The target is UPF0145 protein C270_03980, from the Terrabacteria group.

Target sequence: MKIVTTETISDRNITEIKEAIFSEQVLSVNVVKDAISGIKGIFGGKSNSYSEEYAKGRELAINDLQKEAEKIGANAIVGTVVDYNQFVNSDIMLIIVTASGTAVSVQ

Starting nanobody, numbered sequentially: QVQLVESGGGVVQAGGSLRLSCAASGSIEGIKNMAWYRQAPGNVRRLVAAIVTQNGYTNYEDSVRGRFTISRDNAENTVSLQMNSLKPEDTAIYYCNVIQVNLRRNEMRESWGQGTQVTVSS

This is the structural model for those sequences.
């Protein structure tokens, strides 16, 4: 399925606009406190700034959009937006990834 | 306001099992995470297990992994902790915790239960 951030797909014609679709994915990550890096830590045996978790959340949210589009007979999604939010207490970071787009049929 | 009521604590011999339960009521909208923490005498309160309400993903403290199981009942907004193979070092006050998120207001709220005592004797 073609999923784009633009309102159109330059090599296709939109034959039907179906509906706005939305998804949300939540990740909960244990915060490993590091005196040097603050909330940065070791996850899965490597140190990073949680970029892999944000990327995973995006992947899951986009996959859910695709599933929603398929349920209503769309073959493309246009105007796709992904938003990231994080919420942290002393032990847990919640990463909330939301996605939206317009489900369409293209030829 | 979210109200959290814990139950299931008590005294048990080493190797035994207990099941803790926590029911959330009141203003329960936007609960994204439910958790159990514990506080042993002379120590800080620390995470034991957590579960994400949307997809059921779980996190465990390393020392309880494989012995404790966190689970949730969506219909009742209840979180449970099944504690097997209990050890004296598991002795603590166990606290229920929820995290609520309002994305429109970019706000997080954390709520705590009163705690339930678990005592594991040798």
């Amino acid at each position: 399925m073609k999923i784009v951030t633009t309102e159109t797909i330059s090599d296709r014609n939109i034959t039907e606009i179906k509906e706005a679709i939305f998804s949300e994915q939540v990740l909960s990550v244990n915060v490993v406190k590091d005196a040097i890096s603050g909330i940065k830590g070791i996850f899965g045996g490597k140190s990073n700034s949680y970029s892999e978790e944000y990327a995973k959340g995006r992947e899951l949210a986009i996959n859910d959009l695709q599933k929603e589009a398929e349920k209503i007979g769309a073959n493309a999604i246009v105007g796709t937006v992904v938003d990231y939010n994080q919420f942290v207490n002393s032990d847990i970071m919640l990463i909330i990834v939301t996605a939206s787009g317009t489900a369409v049929s293209v030829q | 306001q979210v109200q959290l009521v814990e139950s299931g604590g008590g005294v048990v011999q080493a190797g035994g099992s207990l099941r803790l339960s926590c029911a959330a009521s009141g203003s329960i909208e936007g609960i994204k995470n439910m958790a159990w923490y514990r506080q042993a005498p002379g120590n800080v309160r620390r995470l034991v297990a957590a579960i994400v309400t949307q997809n059921g993903y779980t996190n465990y403290e390393d020392s309880v992994r494989g012995r404790f199981t966190i689970s949730r009942d969506n219909a009742e907004n209840t979180v449970s902790l099944q504690m097997n193979s209990l050890k004296p070092e598991d002795t603590a006050i166990y606290y229920c915790n929820v995290i609520q998120v309002n994305l429109r207001r970019n706000e997080m709220r954390e709520s705590w239960g009163q705690g339930t005592q678990v005592t594991v004797s040798s």

All structures and effects on binding here are computed predictions, not measurements.

Problem: Do V52F and N55V in the binder's CDR2, with V101Y in CDR3, reduce predicted binding?

Solution: Yes, sharply, and no reliable pose emerges. In the parent, Val52 rests against target Val26 and Ser28, Asn55 hydrogen-bonds to the Val26 backbone, and Val101 meets target Phe87 and Ile96. Aromatic rings may crowd these sites, and valine cannot supply the side-chain hydrogen bond.

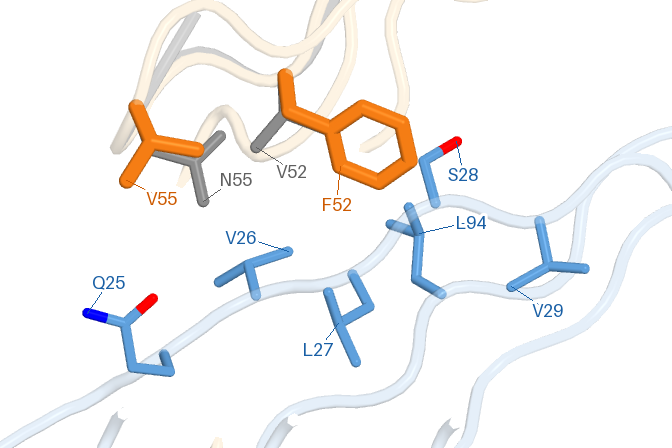
V52F and N55V laid onto the parent's pose near target Val26 and Ser28, with old side chains gray, new ones orange and target residues blue. The close-ups each come from a single predicted structure, whose polar contacts are dashed; a bond that most other predictions lack is treated as absent in the text.

Problem: What's the predicted binding verdict on L103T and N106R in CDR3?

Solution: Unfavorable: weaker binding. Binder Leu103 covers target Asn85, Phe87 and Ile96, whereas threonine only grazes Asn85 and Ile96. Arg106 gains a hydrogen bond to target Asn85, apparently too little to offset the lost hydrophobic cover.

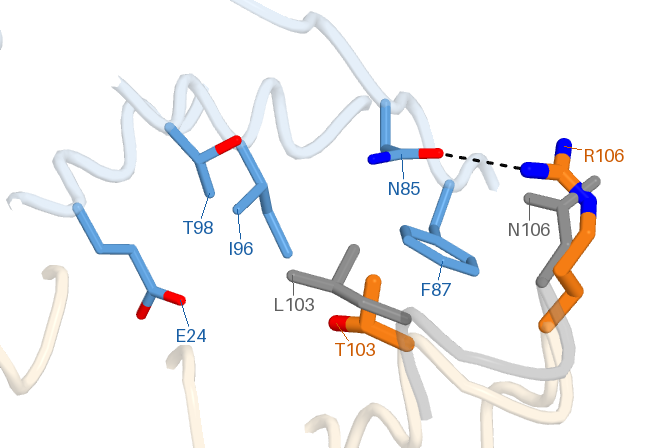
L103T and N106R near target Asn85, Phe87 and Ile96.

Problem: Evaluate Q54A and N59L in CDR2, with V101M: better, worse or equivalent in prediction?

Solution: A much worse binder, with no dependable pose. Alanine gives up binder Gln54's hydrogen bonds to the backbone of target Glu24 and Val26. Leucine replaces a lightly engaged polar residue, and methionine lengthens position 101. Any of these could be responsible.

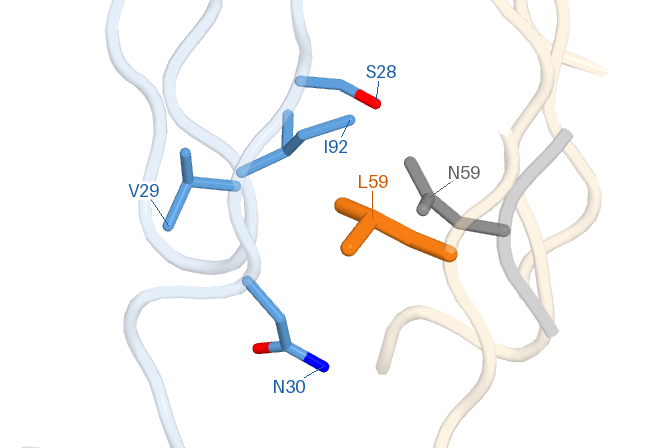
N59L beside target Ser28, Val29 and Asn30.

Problem: Would Q54F, I99F and M108W be expected to disrupt binding?

Solution: Yes, severely, leaving the pose uncertain. In the parent's CDR3, Ile99 touches target Leu94, and Met108 lies against target Phe87 and Val88. Rigid rings here and at position 54 may be too much bulk together.

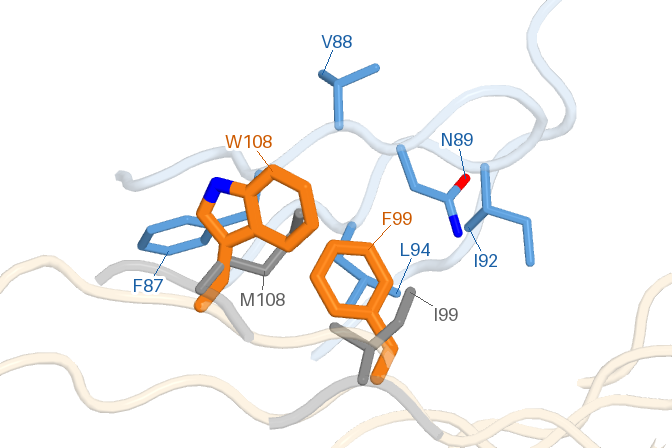
I99F and M108W near target Phe87, Val88 and Leu94.

Problem: Can the CDR3 changes I99Y and E107W be regarded as beneficial for predicted engagement?

Solution: No, they are detrimental. Tyr99 reaches beyond target Leu94 to Ile92 and hydrogen-bonds to Asn89, while Trp107, like glutamate, only brushes target Phe87. However, binder Tyr37 loses its bond to Asn89 and Met108 leaves target Val88, so the ring may gain contacts at its neighbors' expense.

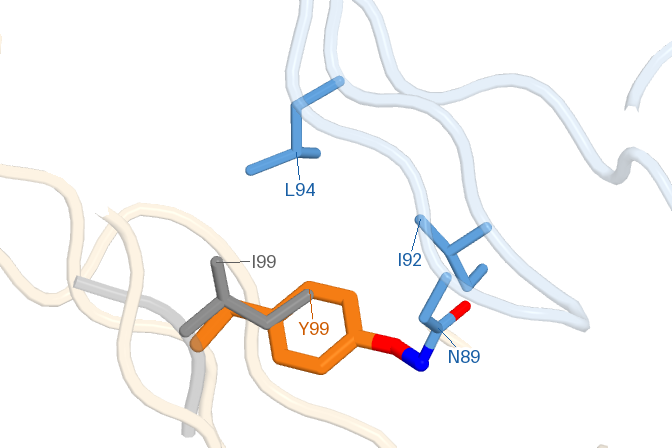
I99Y among target Asn89, Ile92 and Leu94.

Problem: Do N59Y and M108D reduce predicted binding?

Solution: Yes, and the binder adopts a different pose. Tyr59 moves from the vicinity of target Ser28 and Asn30 onto Val26, Leu94 and Ile96. Asp108 abandons target Phe87 and Val88, plausibly because a charge suits that nonpolar surface poorly.

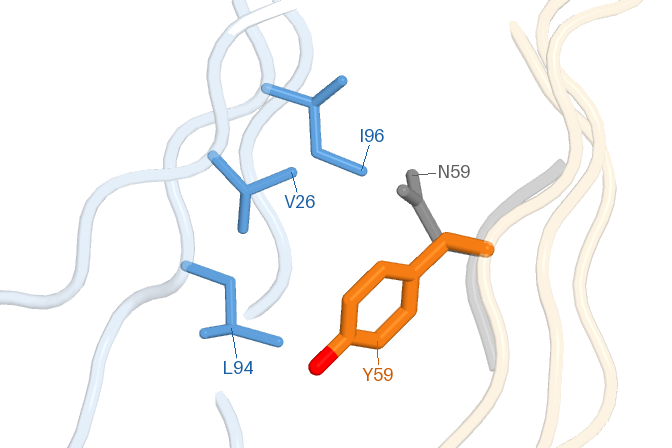
N59Y near target Val26, Leu94 and Ile96, with the old binder laid onto the new pose.

Problem: What's the predicted verdict on N33W in CDR1, with V101G and E107D?

Solution: Strongly unfavorable: much weaker binding and no trustworthy pose. Tryptophan may not fit where binder Asn33 meets target Leu94, and glycine removes the side chain facing target Phe87 and Ile96. Binder Glu107 has little contact to lose.

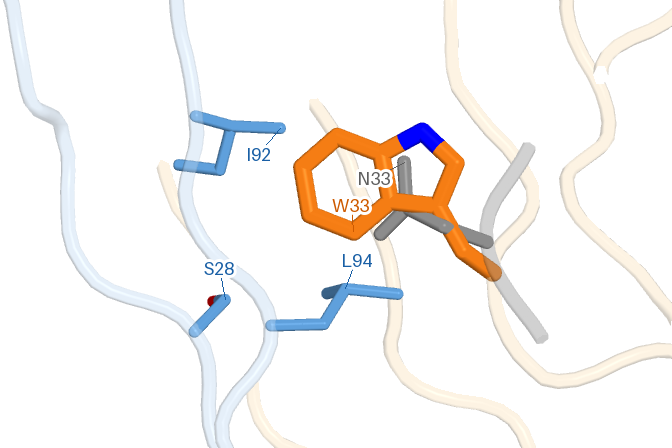
N33W near target Ser28, Ile92 and Leu94.

Problem: Evaluate Q54V, V101I and N106V: better, worse or equivalent in prediction?

Solution: About equivalent, so the parent stays. Val54 trades backbone hydrogen bonds for packing against target Gln25 and Val26. Ile101 keeps target Phe87 and Ile96, and Val106 settles against Phe87. Modest branched side chains seem acceptable at these sites.

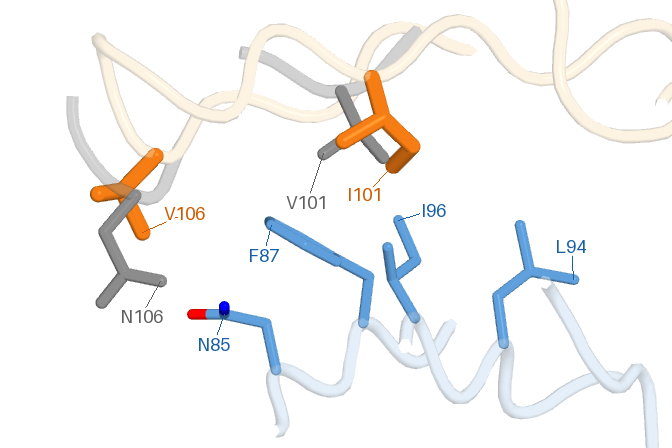
V101I and N106V near target Phe87 and Ile96.

Problem: Would N59D and V101D be expected to disrupt binding?

Solution: Yes, badly, and no convincing pose remains. Asp101 would put a charge against target Phe87 and Ile96, where shedding water is costly. Asp59 adds another near target Ser28 and Asn30, and their effects cannot be separated.

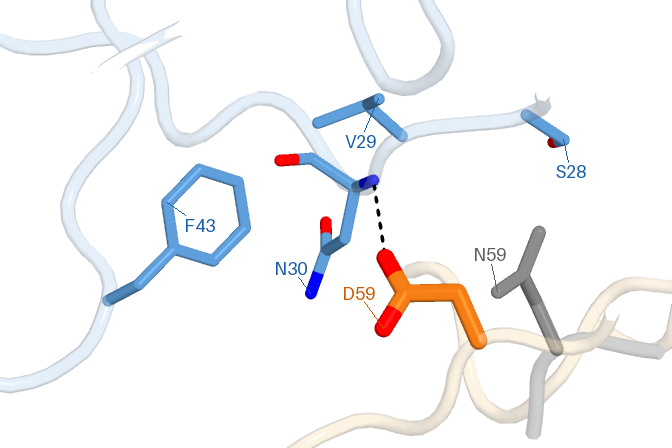
N59D near target Ser28, Val29 and Asn30.

Problem: Can K32G in CDR1, with Q54M and Y57R in CDR2, be regarded as beneficial for predicted engagement?

Solution: No, they are detrimental. Glycine removes binder Lys32's salt bridge with target Glu24, and Met54 touches Glu24 without glutamine's hydrogen bonds. Arg57 keeps tyrosine's contact with target Leu27 and reaches Leu60, but approaches the like-charged target Lys56. Poorer charge pairing is a likely cost.

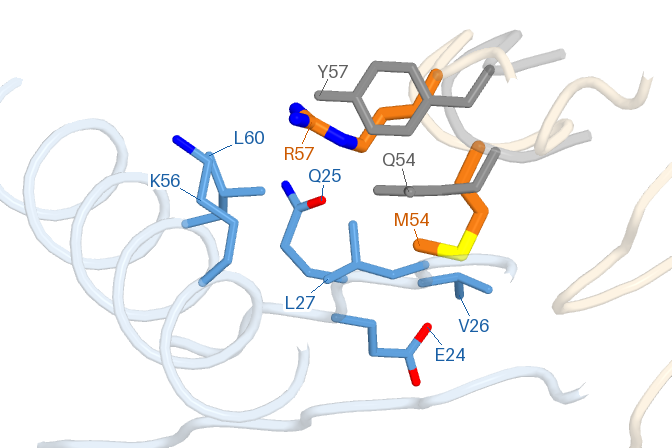
Y57R and Q54M near target Glu24, Leu27, Lys56 and Leu60.

Problem: Do L103S and E107I reduce predicted binding?

Solution: Yes, they reduce it. Ser103 scarcely reaches target Phe87 and Ile96, Ile107 stays peripheral, and binder Leu47 loses target Ile92. As with threonine, a small polar residue seems a poor substitute for Leu103.

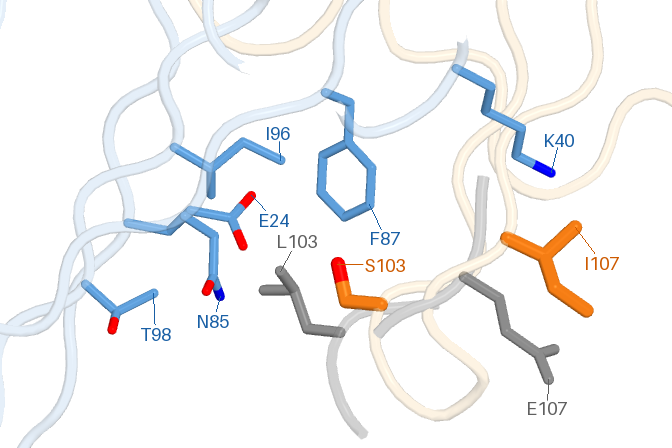
L103S and E107I near target Asn85, Phe87 and Ile96.

Problem: What's the predicted verdict on Y57L, L103M and M108V?

Solution: Indifferent: no real change, and the parent stays. Leu57 only skims target Leu27, but Met103 retains target Asn85 and Ile96, and Val108 retains Phe87. Binder Tyr37 and Glu110 lose hydrogen bonds to target Asn89, while Leu47 gains a backbone bond to target Asp91. Keeping positions 103 and 108 hydrophobic may explain the tolerance.

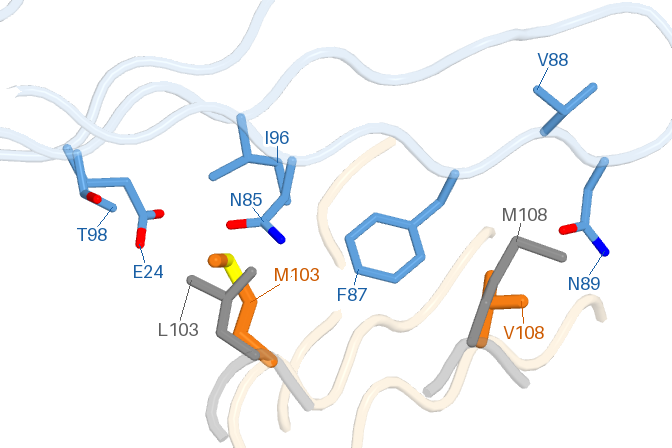
L103M and M108V near target Asn85, Phe87 and Ile96.

Problem: Evaluate N55K, N59R and N106L: better, worse or equivalent in prediction?

Solution: A worse binder. Arg59 hydrogen-bonds to target Ser28 and Asn30, and Leu106 remains marginal. Lys55 exchanges the bond to the target's Val26 backbone for a salt bridge with target Asp64, close to the like-charged Lys67. That exchange may outweigh the gains.

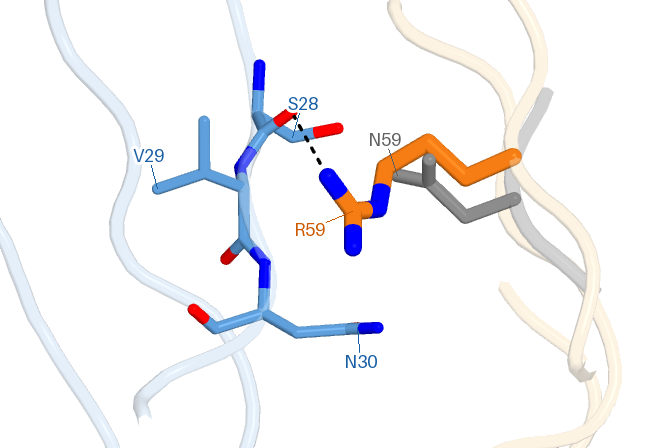
N59R against target Ser28, Val29 and Asn30.

Problem: Would N59D, I99V and E107Y be expected to disrupt binding?

Solution: Yes, severely, with no reliable pose. Valine shortens the side chain touching target Leu94, and Tyr107 replaces a barely engaged residue. Asp59 appears in a second large loss, making it suspect, though it is never tested alone.

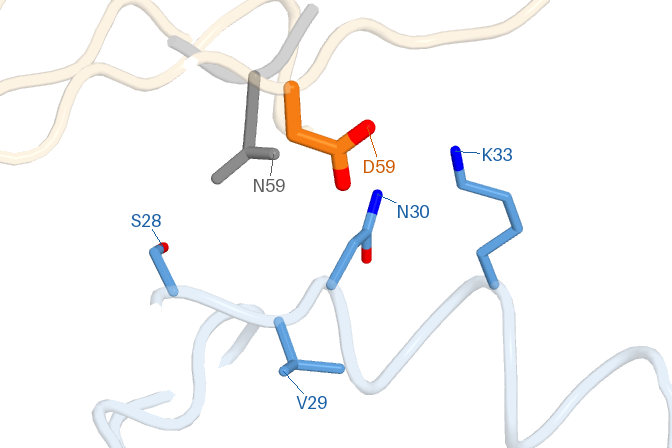
N59D near target Ser28, Asn30 and Lys33.

Problem: Can I99M, E107M and E110N in CDR3 be regarded as beneficial for predicted engagement?

Solution: Yes, they are beneficial, and this design becomes the parent. Met99 extends beyond target Leu94 to Phe87, Asn89 and Ile92, perhaps because a flexible chain fits where rings struggle. Asn110 preserves the hydrogen bond to target Asn89, and Met107 stays peripheral. Binder Arg46 also gains a salt bridge with target Asp91.

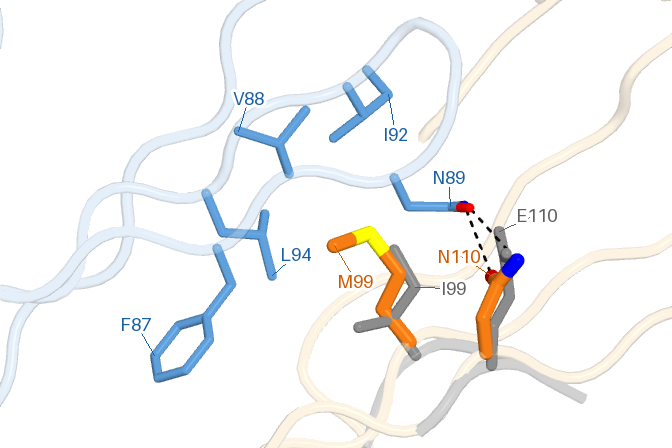
I99M and E110N near target Phe87, Asn89, Ile92 and Leu94.

Problem: Do E29S in CDR1 and the reversions M107E and N110E reduce predicted binding?

Solution: No, binding holds, and the parent stays. Binder position 29 has no steady contact either way, Glu107 remains marginal, and Glu110 still hydrogen-bonds to target Asn89. Binder Arg46's salt bridge disappears without evident cost. This points to Met99 as the main source of the previous step's gain.

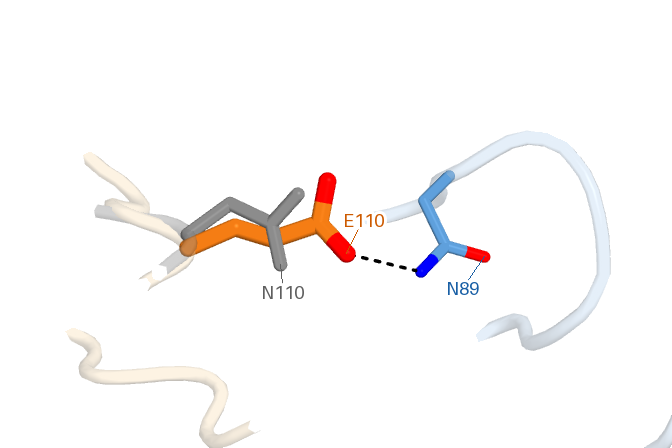
N110E beside target Asn89.

Problem: What's the predicted verdict on Q54I and N106K?

Solution: Favorable: stronger binding, and both changes carry forward. Ile54 replaces backbone hydrogen bonds with packing against target Glu24 and Val26, while Lys106 hydrogen-bonds to target Asn85, which asparagine only brushes. Binder Asn33 also gains a bond to target Ser28. Either change could supply the benefit.

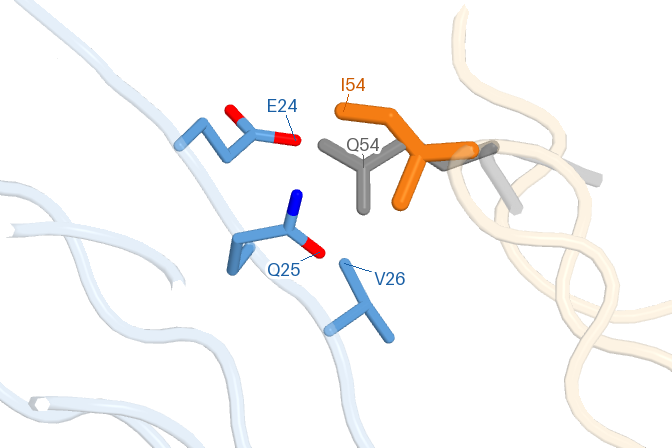
Q54I beside target Glu24, Gln25 and Val26.

Problem: Evaluate the reversions I54Q and M99I: better, worse or equivalent in prediction?

Solution: A much worse binder. Gln54 regains a bond to the target's Glu24 backbone but gives up isoleucine's packing, and Ile99 keeps target Ile92 and Leu94 but loses Asn89. Binder Leu47 and Tyr57 also lose target Asp91 and Leu60, respectively. Ile54 and Met99 matter as a pair, though their shares are unresolved.

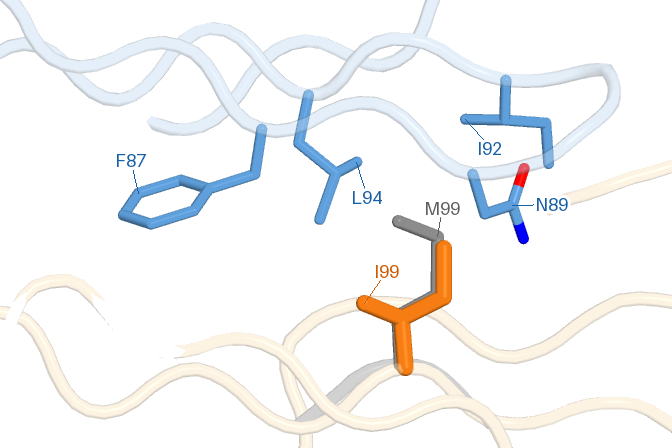
M99I near target Asn89, Ile92 and Leu94.

Problem: Would Y57V and N110Y be expected to disrupt binding?

Solution: Yes, greatly. Tyr110 adds a backbone hydrogen bond and packing at target Asn89, but Val57 loses target Leu27 and Leu60, and binder Val52 and Asn59 lose contacts with target Ser28. Since leucine at 57 is tolerated in an earlier parent, valine may simply be too short.

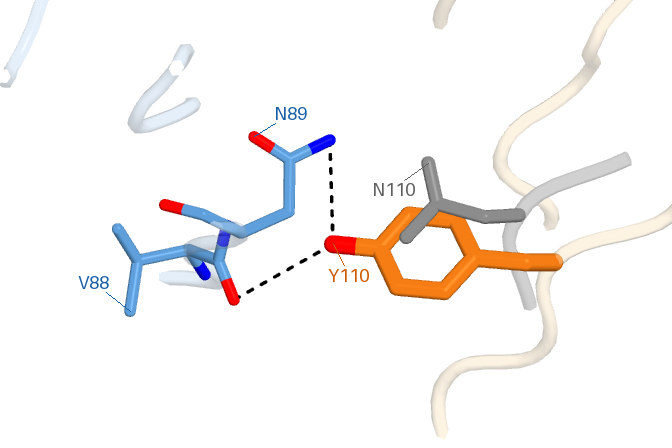
N110Y beside target Val88 and Asn89.

The best design carries Q54I, I99M, N106K, E107M and E110N. It is predicted to bind far better than the start, with moderate confidence in the interface.

Final sequence: QVQLVESGGGVVQAGGSLRLSCAASGSIEGIKNMAWYRQAPGNVRRLVAAIVTINGYTNYEDSVRGRFTISRDNAENTVSLQMNSLKPEDTAIYYCNVMQVNLRRKMMRNSWGQGTQVTVSS

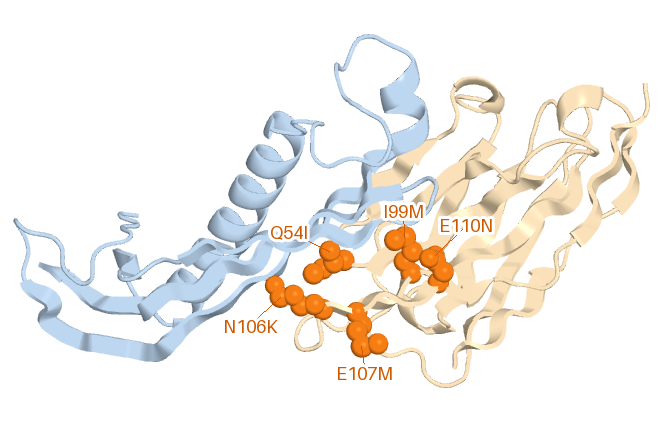
The final complex, with the target pale blue, the binder pale orange and side chains that differ from the start as orange spheres.

The predictions favor well-fitted hydrophobic side chains over the target's strands. In CDR3, that means flexible methionine at 99 against target Ile92 and Leu94, valine or isoleucine at 101 and leucine or methionine at 103 near target Phe87 and Ile96, and methionine or valine at 108. In CDR2, they favor Val52 and Ile54 at target Val26, with Tyr57 reaching target Leu27 and Leu60.

Polar partners complete the modelled interface: binder Lys32 with target Glu24, Asn55 with the Val26 backbone, Asn33 and Asn59 with Ser28, Lys106 with Asn85, and Tyr37 and Asn110 with Asn89. Binder positions 29 and 107 appear to contribute little.

Although the changes always come in groups, the predictions argue against added rings at 33, 52, 54, 99, 101 or 108, aspartate at 59, 101 or 108, small side chains at 57 or 103, and positive charges near target Lys56 or Lys67. A new hydrogen bond is no guarantee of better predicted binding when existing packing is lost.